# Antibody Fv design against a helix-turn-helix protein

The target was a helix-turn-helix domain-containing protein from Lactobacillales: MESLQVQLPNDLREATKTMIGDALSEAIKDVQNKNSFPPYLNKGEASAYCGVSRGVFNAWLKKYDIPTIQIDGVSRFRRKALDEFMQQHEK

The starting Fv, numbered sequentially along each chain: VH: EVKLLESGGGLVQPGGSQKLSCAASGFEFPFFTMSWVRQAPGKGLEWIGEIDTFSYTINYTPSLKDKFIISRDNAKNTLYLQMSKVRSEDTALYYCARQLRKRLEYWGQGTTLTVSS VL: DIVMTQAAFSNPVTLGTSASISCRSSKSLDALNGDTYLYWYLQKPGQSPQLLIYQATDRFSGVPDRFSSSGSGTDFTLRISRVEAEDVGVYYCAQHLDLPMTFGGGTKLEIK

A model of the two together, with the target as the first chain:
């Protein structure tokens, strides 16, 4: 079985390198953005993660039973629970 | 209006299995922790367990942990209690309740499970 | 498990007077966040339980202001001013600080 050999022109090689570089840059940014919030958030981080003021987030906590982790008087919110909470309100 | 309606009770033989249901309406069911509480005839209230909004955490009274399974279907607004290996001591009125911040705010009317001796 | 202790019966009261129902826990119900995880429920004859008091002192929506609750730590008291016939039933205290949630044995309010 003979293999087909195709030689890429310099312009196509440079375009391919640029596309790979752009894709890598986007992937790095996505990882950095994903890691900007820890997996367990305090109330201020949780409100910022959801894109709302603390006052709005407090109103949500009064109305809904958003899962809360309590350790020695410290409250934390599982990031995945906030994602699920937001997802369930999508229309 | 918040409504909770338990069903699935009745007469069961010792060693048998039963699944209770709690149909919810009048509120956004997925966003509340749900609880099961039972009351044996002439006795007080006994907490069975709870399941949080998205089923990340399910907690039980330890002595019931191996016999009872709590689950929920948020698409159907329904809470479940699966019971196995039932005994006469499990004869009781079974309530579901909507929980908000550790308080059991609204209760259903209950469904009676009777385990024949 | 946290044990919740109540007398099975209150002292009988005359309609229109005050009643008190006591509850004791085997462990402090005060949490580091400043909340107290003590709750009161009423079960009227032939009915499901209903929430009266949460966080030791707060009345649930629709509960008349003649119901009040005080206490902290391990000792709690529910007071009913101007007792009415509709207040007859069994009053349960409960804790939800630690799992499992536990109820007291219930105190039956009696009218003379």
């Amino acid at each position: 079985m003979e293999s087909l050999q195709v030689q890429l022109p310099n312009d196509l090689r440079e375009a391919t390198k640029t596309m790979i570089g752009d894709a890598l840059s986007e992937a790095i940014k996505d990882v950095q953005n994903k890691n900007s919030f820890p997996p367990y958030l305090n109330k201020g981080e949780a409100s910022a993660y959801c894109g709302v003021s603390r006052g709005v987030f407090n109103a949500w906590l009064k109305k809904y039973d958003i899962p809360t982790i309590q350790i020695d008087g410290v409250s934390r919110f599982r990031r995945k629970a906030l994602d699920e909470f937001m997802q369930q309100h999508e229309k | 209006e918040v409504k909770l309606l338990e069903s699935g009770g009745g007469l069961v033989q010792p060693g048998g299995s039963q699944k209770l249901s709690c149909a919810a309406s009048g509120f956004e069911f997925p966003f509340f922790t749900m609880s099961w509480v039972r009351q044996a005839p002439g006795k007080g209230l006994e907490w069975i367990g709870e399941i949080d909004t998205f089923s990340y955490t399910i907690n039980y009274t330890p002595s019931l942990k191996d016999k009872f399974i709590i689950s929920r279907d948020n698409a159907k607004n329904t809470l479940y209690l699966q019971m196995s290996k039932v005994r006469s001591e499990d004869t009781a009125l079974y309530y579901c309740a909507r929980q908000l911040r550790k308080r059991l705010e609204y209760w259903g009317q209950g469904t009676t499970l009777t385990v024949s001796s | 498990d946290i044990v919740m202790t109540q007398a099975a019966f209150s002292n009988p009261v005359t309609l229109g007077t005050s009643a008190s129902i006591s509850c004791r826990s085997s462990k402090s119900l005060d949490a580091l966040n400043g909340d107290t995880y003590l709750y009161w429920y009423l079960q009227k004859p032939g009915q499901s339980p209903q929430l009266l008091i949460y966080q030791a002192t707060d009345r649930f929506s629709g509960v008349p202001d003649r119901f009040s609750s005080s206490g902290s730590g391990t000792d709690f008291t529910l007071r009913i001013s101007r007792v009415e016939a509709e207040d007859v039933g069994v009053y349960y205290c409960a804790q939800h600080l630690d799992l499992p949630m536990t109820f007291g044995g219930g105190t039956k309010l009696e009218i003379k």

All structures and changes in binding described here were computed predictions, not laboratory measurements.

## The VH loops and CDR-L1

The first variant was VH Phe31Leu/Leu100Lys, in CDR-H1 and CDR-H3. The starting Fv could not be placed reliably on the target, so neither old residue had known contacts. What followed for predicted binding was impairment. Placement remained uncertain, leaving no contacts to explain the loss, and the starting Fv stayed the working design.

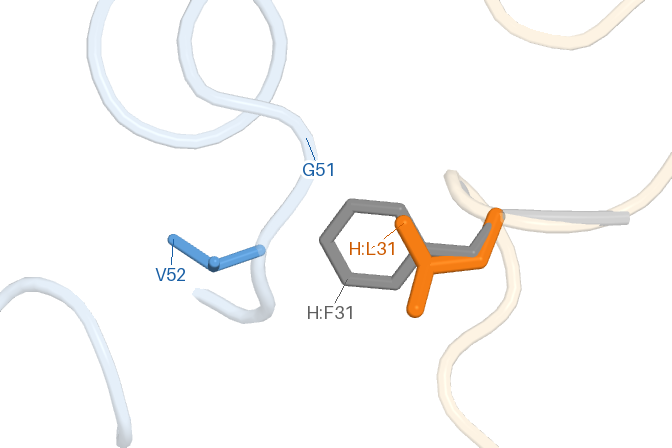
VH Phe31Leu near target Gly51 and Val52, with the old binder laid onto the new pose (old side chain gray, new one orange, target residues blue). In every panel, a dashed line is a polar contact in that particular model; the discussion ignores those that don't recur across predictions.

The next variant paired VH Phe31Leu with VL Leu32Ser in CDR-L1, again without known contacts. The model estimated that the pair diminished binding. No dependable pose emerged, and although both variants so far shared VH Phe31Leu, neither isolated it.

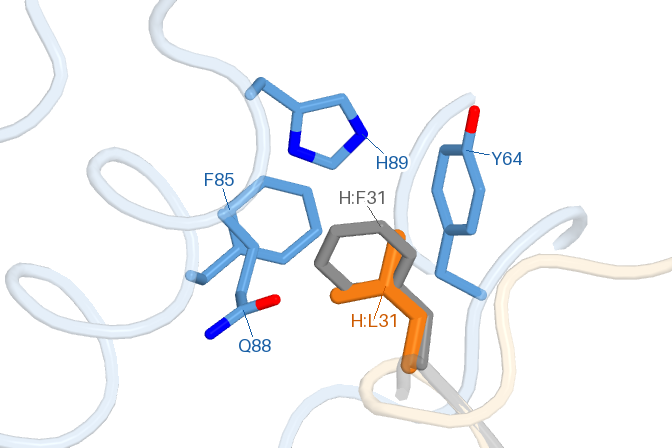
VH Phe31Leu with target Tyr64, Phe85, Gln88 and His89.

VH Thr53Ala shortened a CDR-H2 residue whose contacts were likewise unknown. Introduced into the working design, it produced a large gain in predicted binding and was carried forward. The Fv now adopted a well-defined pose, with VH Ala53 against target Pro67. A methyl group probably fitted beside the proline ring where the branched, polar threonine did not.

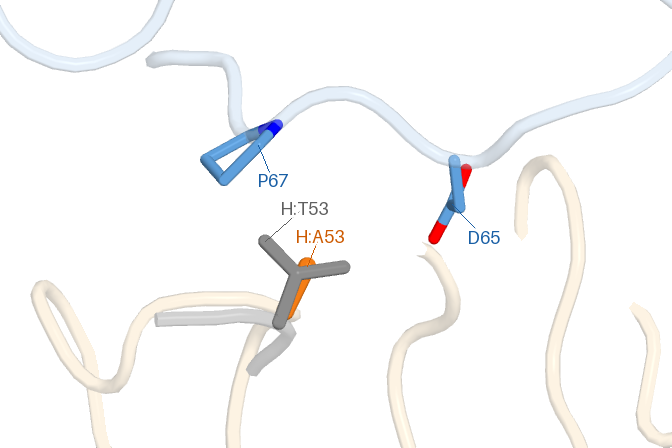
VH Thr53Ala with target Asp65 and Pro67.

## The VH contacts around target Tyr64 and Pro67

VH Ala53Arg/Tyr56Gln replaced that alanine and a CDR-H2 tyrosine, which lay against target Pro67, Arg78, Lys80 and Ala81 and hydrogen-bonded to the Lys80 backbone. Against the working design, the pair was predicted to lose heavily on binding. The pose became uncertain. Arginine may have been too bulky beside target Pro67, and glutamine offered less nonpolar surface than tyrosine.

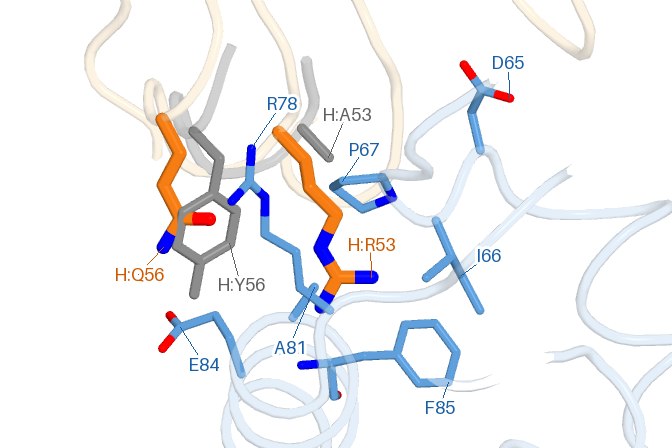
VH Ala53Arg/Tyr56Gln laid onto the earlier pose, near target Pro67, Arg78 and Ala81.

VH Pro30Phe/Phe31Tyr/Ala53Val/Leu100Asp spanned all three VH loops. VH Pro30 had grazed target Gln88, while VH Phe31 nestled among target Tyr64, Phe85, Gln88 and His89 and shared a backbone hydrogen bond with Asp65. VH Ala53 had met target Pro67, and VH Leu100 had rested on target Lys63, Tyr64 and Asp65. When the set was modeled, the complex was strongly destabilized. No reliable contacts remained. Valine restored a threonine-like branch at VH position 53, a plausible cause, though any of the four substitutions could have contributed.

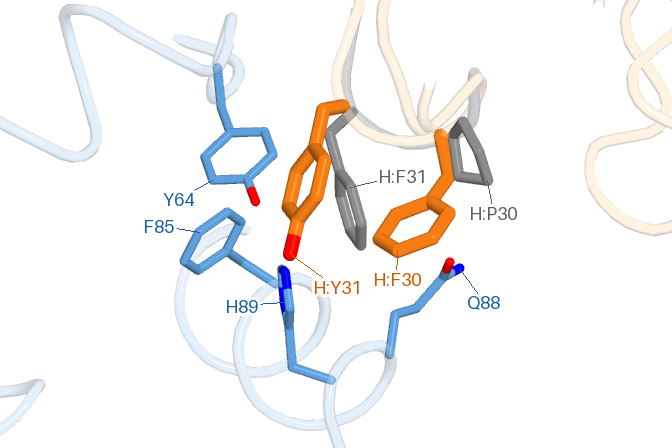
VH Pro30Phe/Phe31Tyr laid onto the earlier pose, with target Tyr64, Phe85, Gln88 and His89.

In VH Glu28Asn/Phe32Glu/Asp52Pro/Tyr56Trp, the original glutamate had hydrogen-bonded to target Tyr64, and the phenylalanine had touched target Lys63 and Tyr64. The aspartate and tyrosine had both contacted target Pro67. This combination was expected to weaken the complex greatly. The Fv had no settled position, perhaps because two contacts with target Tyr64 were disturbed or because proline distorted CDR-H2.

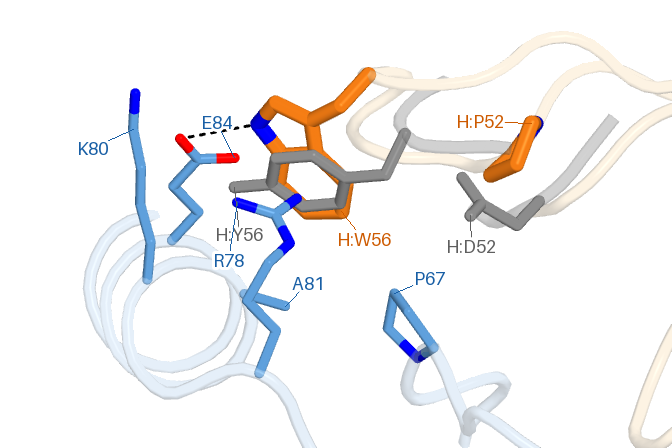
VH Asp52Pro/Tyr56Trp with target Pro67, Arg78, Lys80, Ala81 and Glu84.

The binder was next changed by VH Leu100Glu/Arg101Glu. The leucine had lain along target Lys63 to Asp65. The arginine had hydrogen-bonded to the backbone of target Leu61 and Lys62 and, through its own backbone, to Asp65. The predicted result was severe impairment, with no trustworthy pose. Despite the nearby lysines, two new carboxylates may have been repelled by target Asp65.

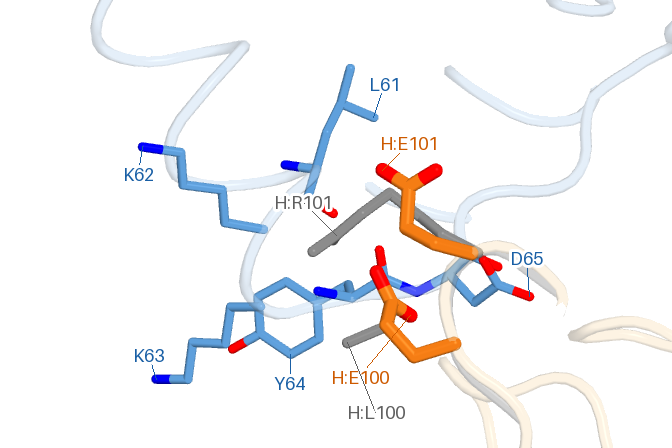
VH Leu100Glu/Arg101Glu laid onto the earlier pose, along target Leu61 to Asp65.

VH Phe31Thr, on its own, replaced the ring lodged among target Tyr64, Phe85, Gln88 and His89. The model estimated that it sharply diminished binding, and the pose was no longer defined. Threonine was probably too small and polar for this largely aromatic patch, which pointed to the phenylalanine as an anchor.

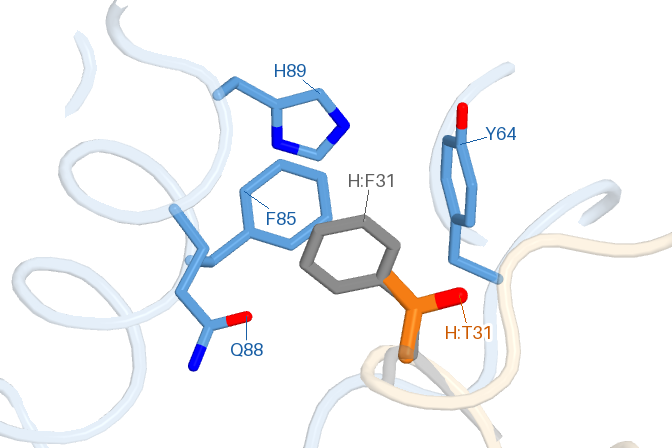
VH Phe31Thr laid onto the earlier pose, with target Tyr64, Phe85, Gln88 and His89.

VH Ala53Tyr/Tyr56Glu/Arg101Lys came with VL Tyr37His. The two CDR-H2 residues had shared target Pro67, the arginine had bonded to target Leu61, Lys62 and Asp65, and the VL tyrosine had brushed target Gly73. Introduced into the working design, the set produced a large loss in predicted binding. New contacts could not be assigned. Crowding at VH position 53 was again a possible but unisolated cause.

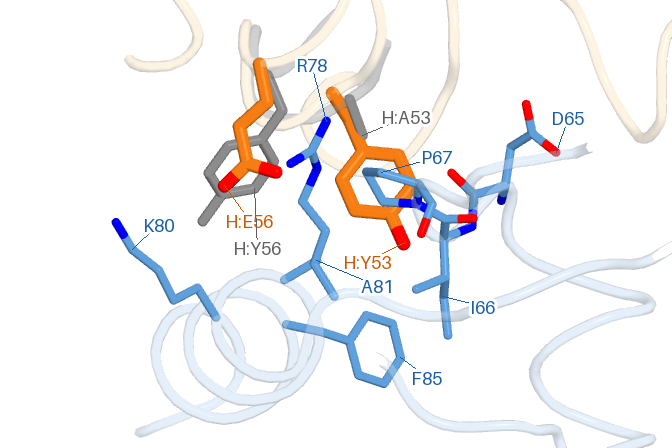
VH Ala53Tyr/Tyr56Glu laid onto the earlier pose, near target Pro67, Arg78, Lys80 and Ala81.

VH Glu28Arg/Asp52Gly/Phe54Leu/Leu100Asp included a CDR-H2 phenylalanine that had bridged target Pro67, Ala81, Glu84 and Phe85. The old aspartate had also touched target Pro67, and the glutamate and leucine had met target Tyr64. Against the working design, this variant was computed to lose by a wide margin. With its placement unresolved, the lost aromatic ring, the charge reversal and a new acid near target Asp65 all remained candidate causes.

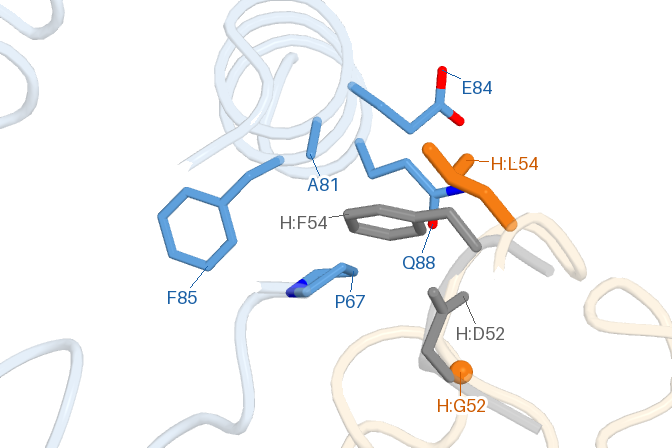
VH Asp52Gly/Phe54Leu laid onto the earlier pose, with target Pro67, Ala81, Glu84 and Phe85.

VH Phe32Val/Asp52Tyr/Tyr56Gln/Arg101Leu altered, in order, residues touching target Lys63 and Tyr64, target Pro67, the patch around target Arg78, and the backbone of target Leu61 and Lys62. When it was modeled, the complex was greatly destabilized and had no clear pose. Poorer packing at several sites may have been responsible. The working design still carried only VH Thr53Ala.

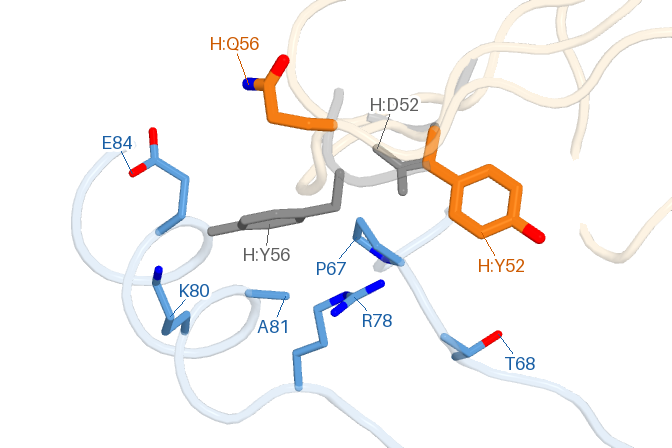
VH Asp52Tyr/Tyr56Gln laid onto the earlier pose, near target Pro67, Thr68, Arg78 and Lys80.

## The contacts around target Asp65, Gly73 and Arg78

VH Thr33Ser was combined with VL Asn33Asp. The threonine had hydrogen-bonded to target Asp65, and the asparagine to the backbone of target Gly73. The pair was expected to strengthen the complex, and both substitutions joined the working design. Serine kept the bond to target Asp65, whereas the new VL aspartate made no consistent contact. These contacts did not explain the gain, and neither substitution could be credited alone.

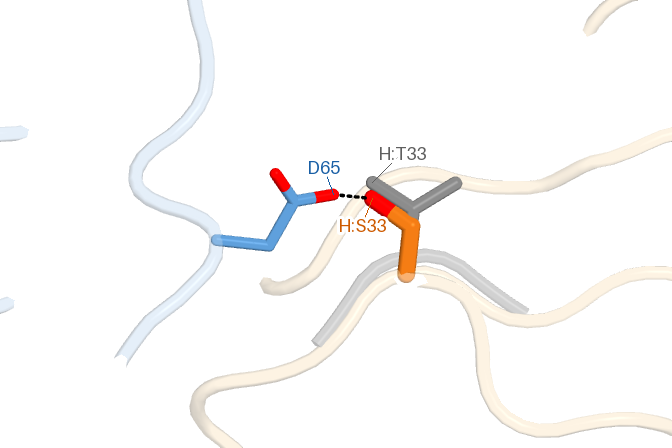
VH Thr33Ser with target Asp65.

The binder was then changed by VH Arg101Ile. In the updated working design, this arginine retained only the hydrogen bond from its backbone to target Asp65. What followed was a severe impairment of predicted binding. Isoleucine kept that bond, so the contacts did not account for the drop. A branched, nonpolar side chain may have suited this polar stretch, or the shape of CDR-H3, poorly.

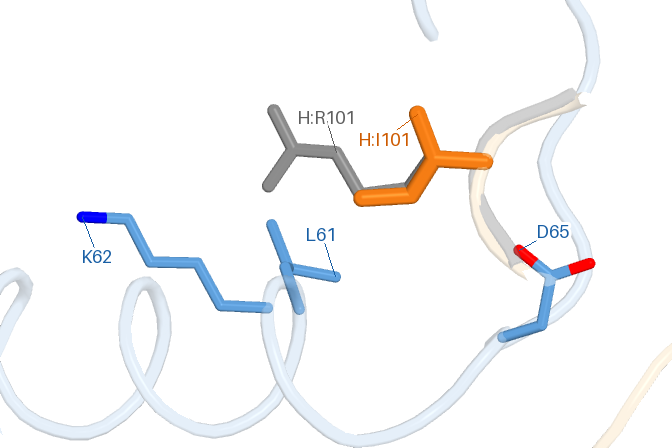
VH Arg101Ile with target Leu61, Lys62 and Asp65.

VH Pro30Met/Tyr56Leu replaced the proline that skimmed target Gln88 and the tyrosine covering target Pro67, Arg78, Lys80 and Ala81. The model estimated that binding was about unchanged, and the pair was not kept. Methionine made fuller contact with target Gln88. Leucine still met target Arg78, Lys80 and Ala81 but lost Pro67 and the hydrogen bond to Lys80. Either both substitutions were tolerated, or a gain at one offset a loss at the other.

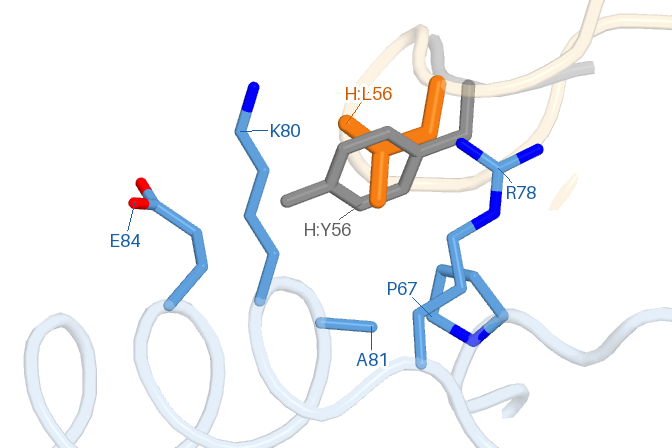
VH Tyr56Leu with target Pro67, Arg78, Lys80, Ala81 and Glu84.

VH Phe32Glu/Leu100Trp exchanged a phenylalanine resting on target Lys63 and a leucine touching target Lys63, Tyr64 and Asp65. Introduced into the working design, it produced a large loss in computed binding. The pose became unreliable. Tryptophan may have been too large, and glutamate may have been a poor replacement for a ring packed against the lysine, despite its complementary charge.

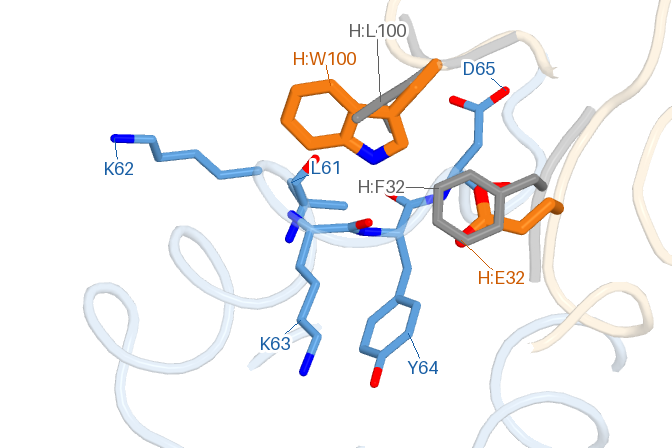
VH Phe32Glu/Leu100Trp laid onto the earlier pose, along target Leu61 to Asp65.

VH Thr57Glu/Arg101Gln was tried with VL Ala31Gly/Asp98Ser. The threonine had only just reached target Arg78, the arginine's backbone had bonded to target Asp65, and neither VL residue had a lasting contact. Against the working design, the variant was predicted to win on binding, and all four substitutions were kept.

VH Glu57 formed a salt bridge with target Arg78. VH Gln101 preserved the bond to target Asp65 and added one to the Leu61 backbone, which isoleucine's side chain could not have made. VL Gly31 lightly touched target Asp72, while VL Ser98 found no stable partner. Nearby, VL Leu32 gained packing and a backbone hydrogen bond with target Asp72, and VL Asp33 settled against target Gly73. Charge pairing, the added hydrogen bonds and a closer CDR-L1 could each have helped, but none was isolated.

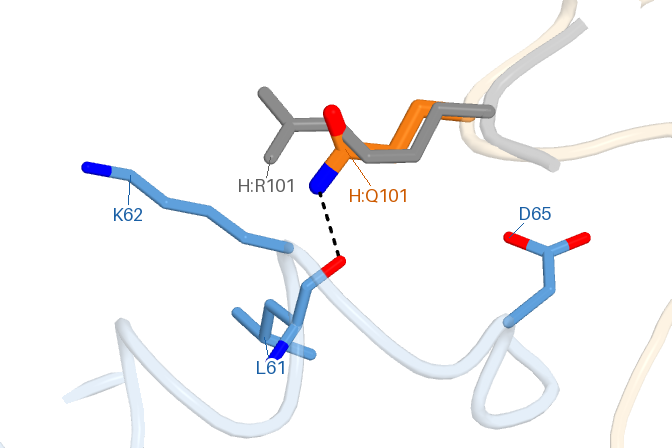
VH Arg101Gln with target Leu61, Lys62 and Asp65.

## The interface as a whole

This last variant was the best design, with predicted binding far better than at the start. It carried VH Thr33Ser/Thr53Ala/Thr57Glu/Arg101Gln and VL Ala31Gly/Asn33Asp/Asp98Ser.

Its sequence: VH: EVKLLESGGGLVQPGGSQKLSCAASGFEFPFFSMSWVRQAPGKGLEWIGEIDAFSYEINYTPSLKDKFIISRDNAKNTLYLQMSKVRSEDTALYYCARQLQKRLEYWGQGTTLTVSS VL: DIVMTQAAFSNPVTLGTSASISCRSSKSLDGLDGDTYLYWYLQKPGQSPQLLIYQATDRFSGVPDRFSSSGSGTDFTLRISRVEAEDVGVYYCAQHLSLPMTFGGGTKLEIK

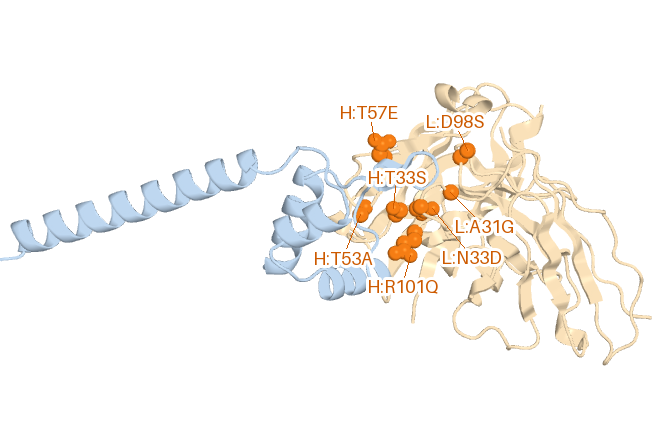
The final complex, with the target pale blue, the binder pale orange and side chains that differ from the start as orange spheres.

The predictions favored a VH-led interface, with the clearest evidence at three positions changed singly. VH position 31 favored phenylalanine against the patch around target Tyr64 and Phe85. VH position 53 favored a small alanine beside target Pro67. VH position 101 favored arginine over isoleucine and also accommodated glutamine, suggesting a need for a flexible hydrogen-bond donor.

Evidence elsewhere came from combined substitutions. The favored design packed VH Asp52, Phe54 and Tyr56 around target Pro67, and VH Glu28, Phe32 and Leu100 along target Lys63 to Asp65. It offered target Asp65 a hydroxyl from VH position 33 and target Arg78 an acid from VH position 57, while CDR-L1 lay along target Asp72 to Val74.

The predictions argued most directly against threonine at VH positions 31 and 53 and isoleucine at VH position 101. Less directly, they disfavored bulk at VH position 53, charged or very large residues at VH position 100, polar nonaromatic residues at VH position 56, and removal of the rings at VH positions 32 and 54.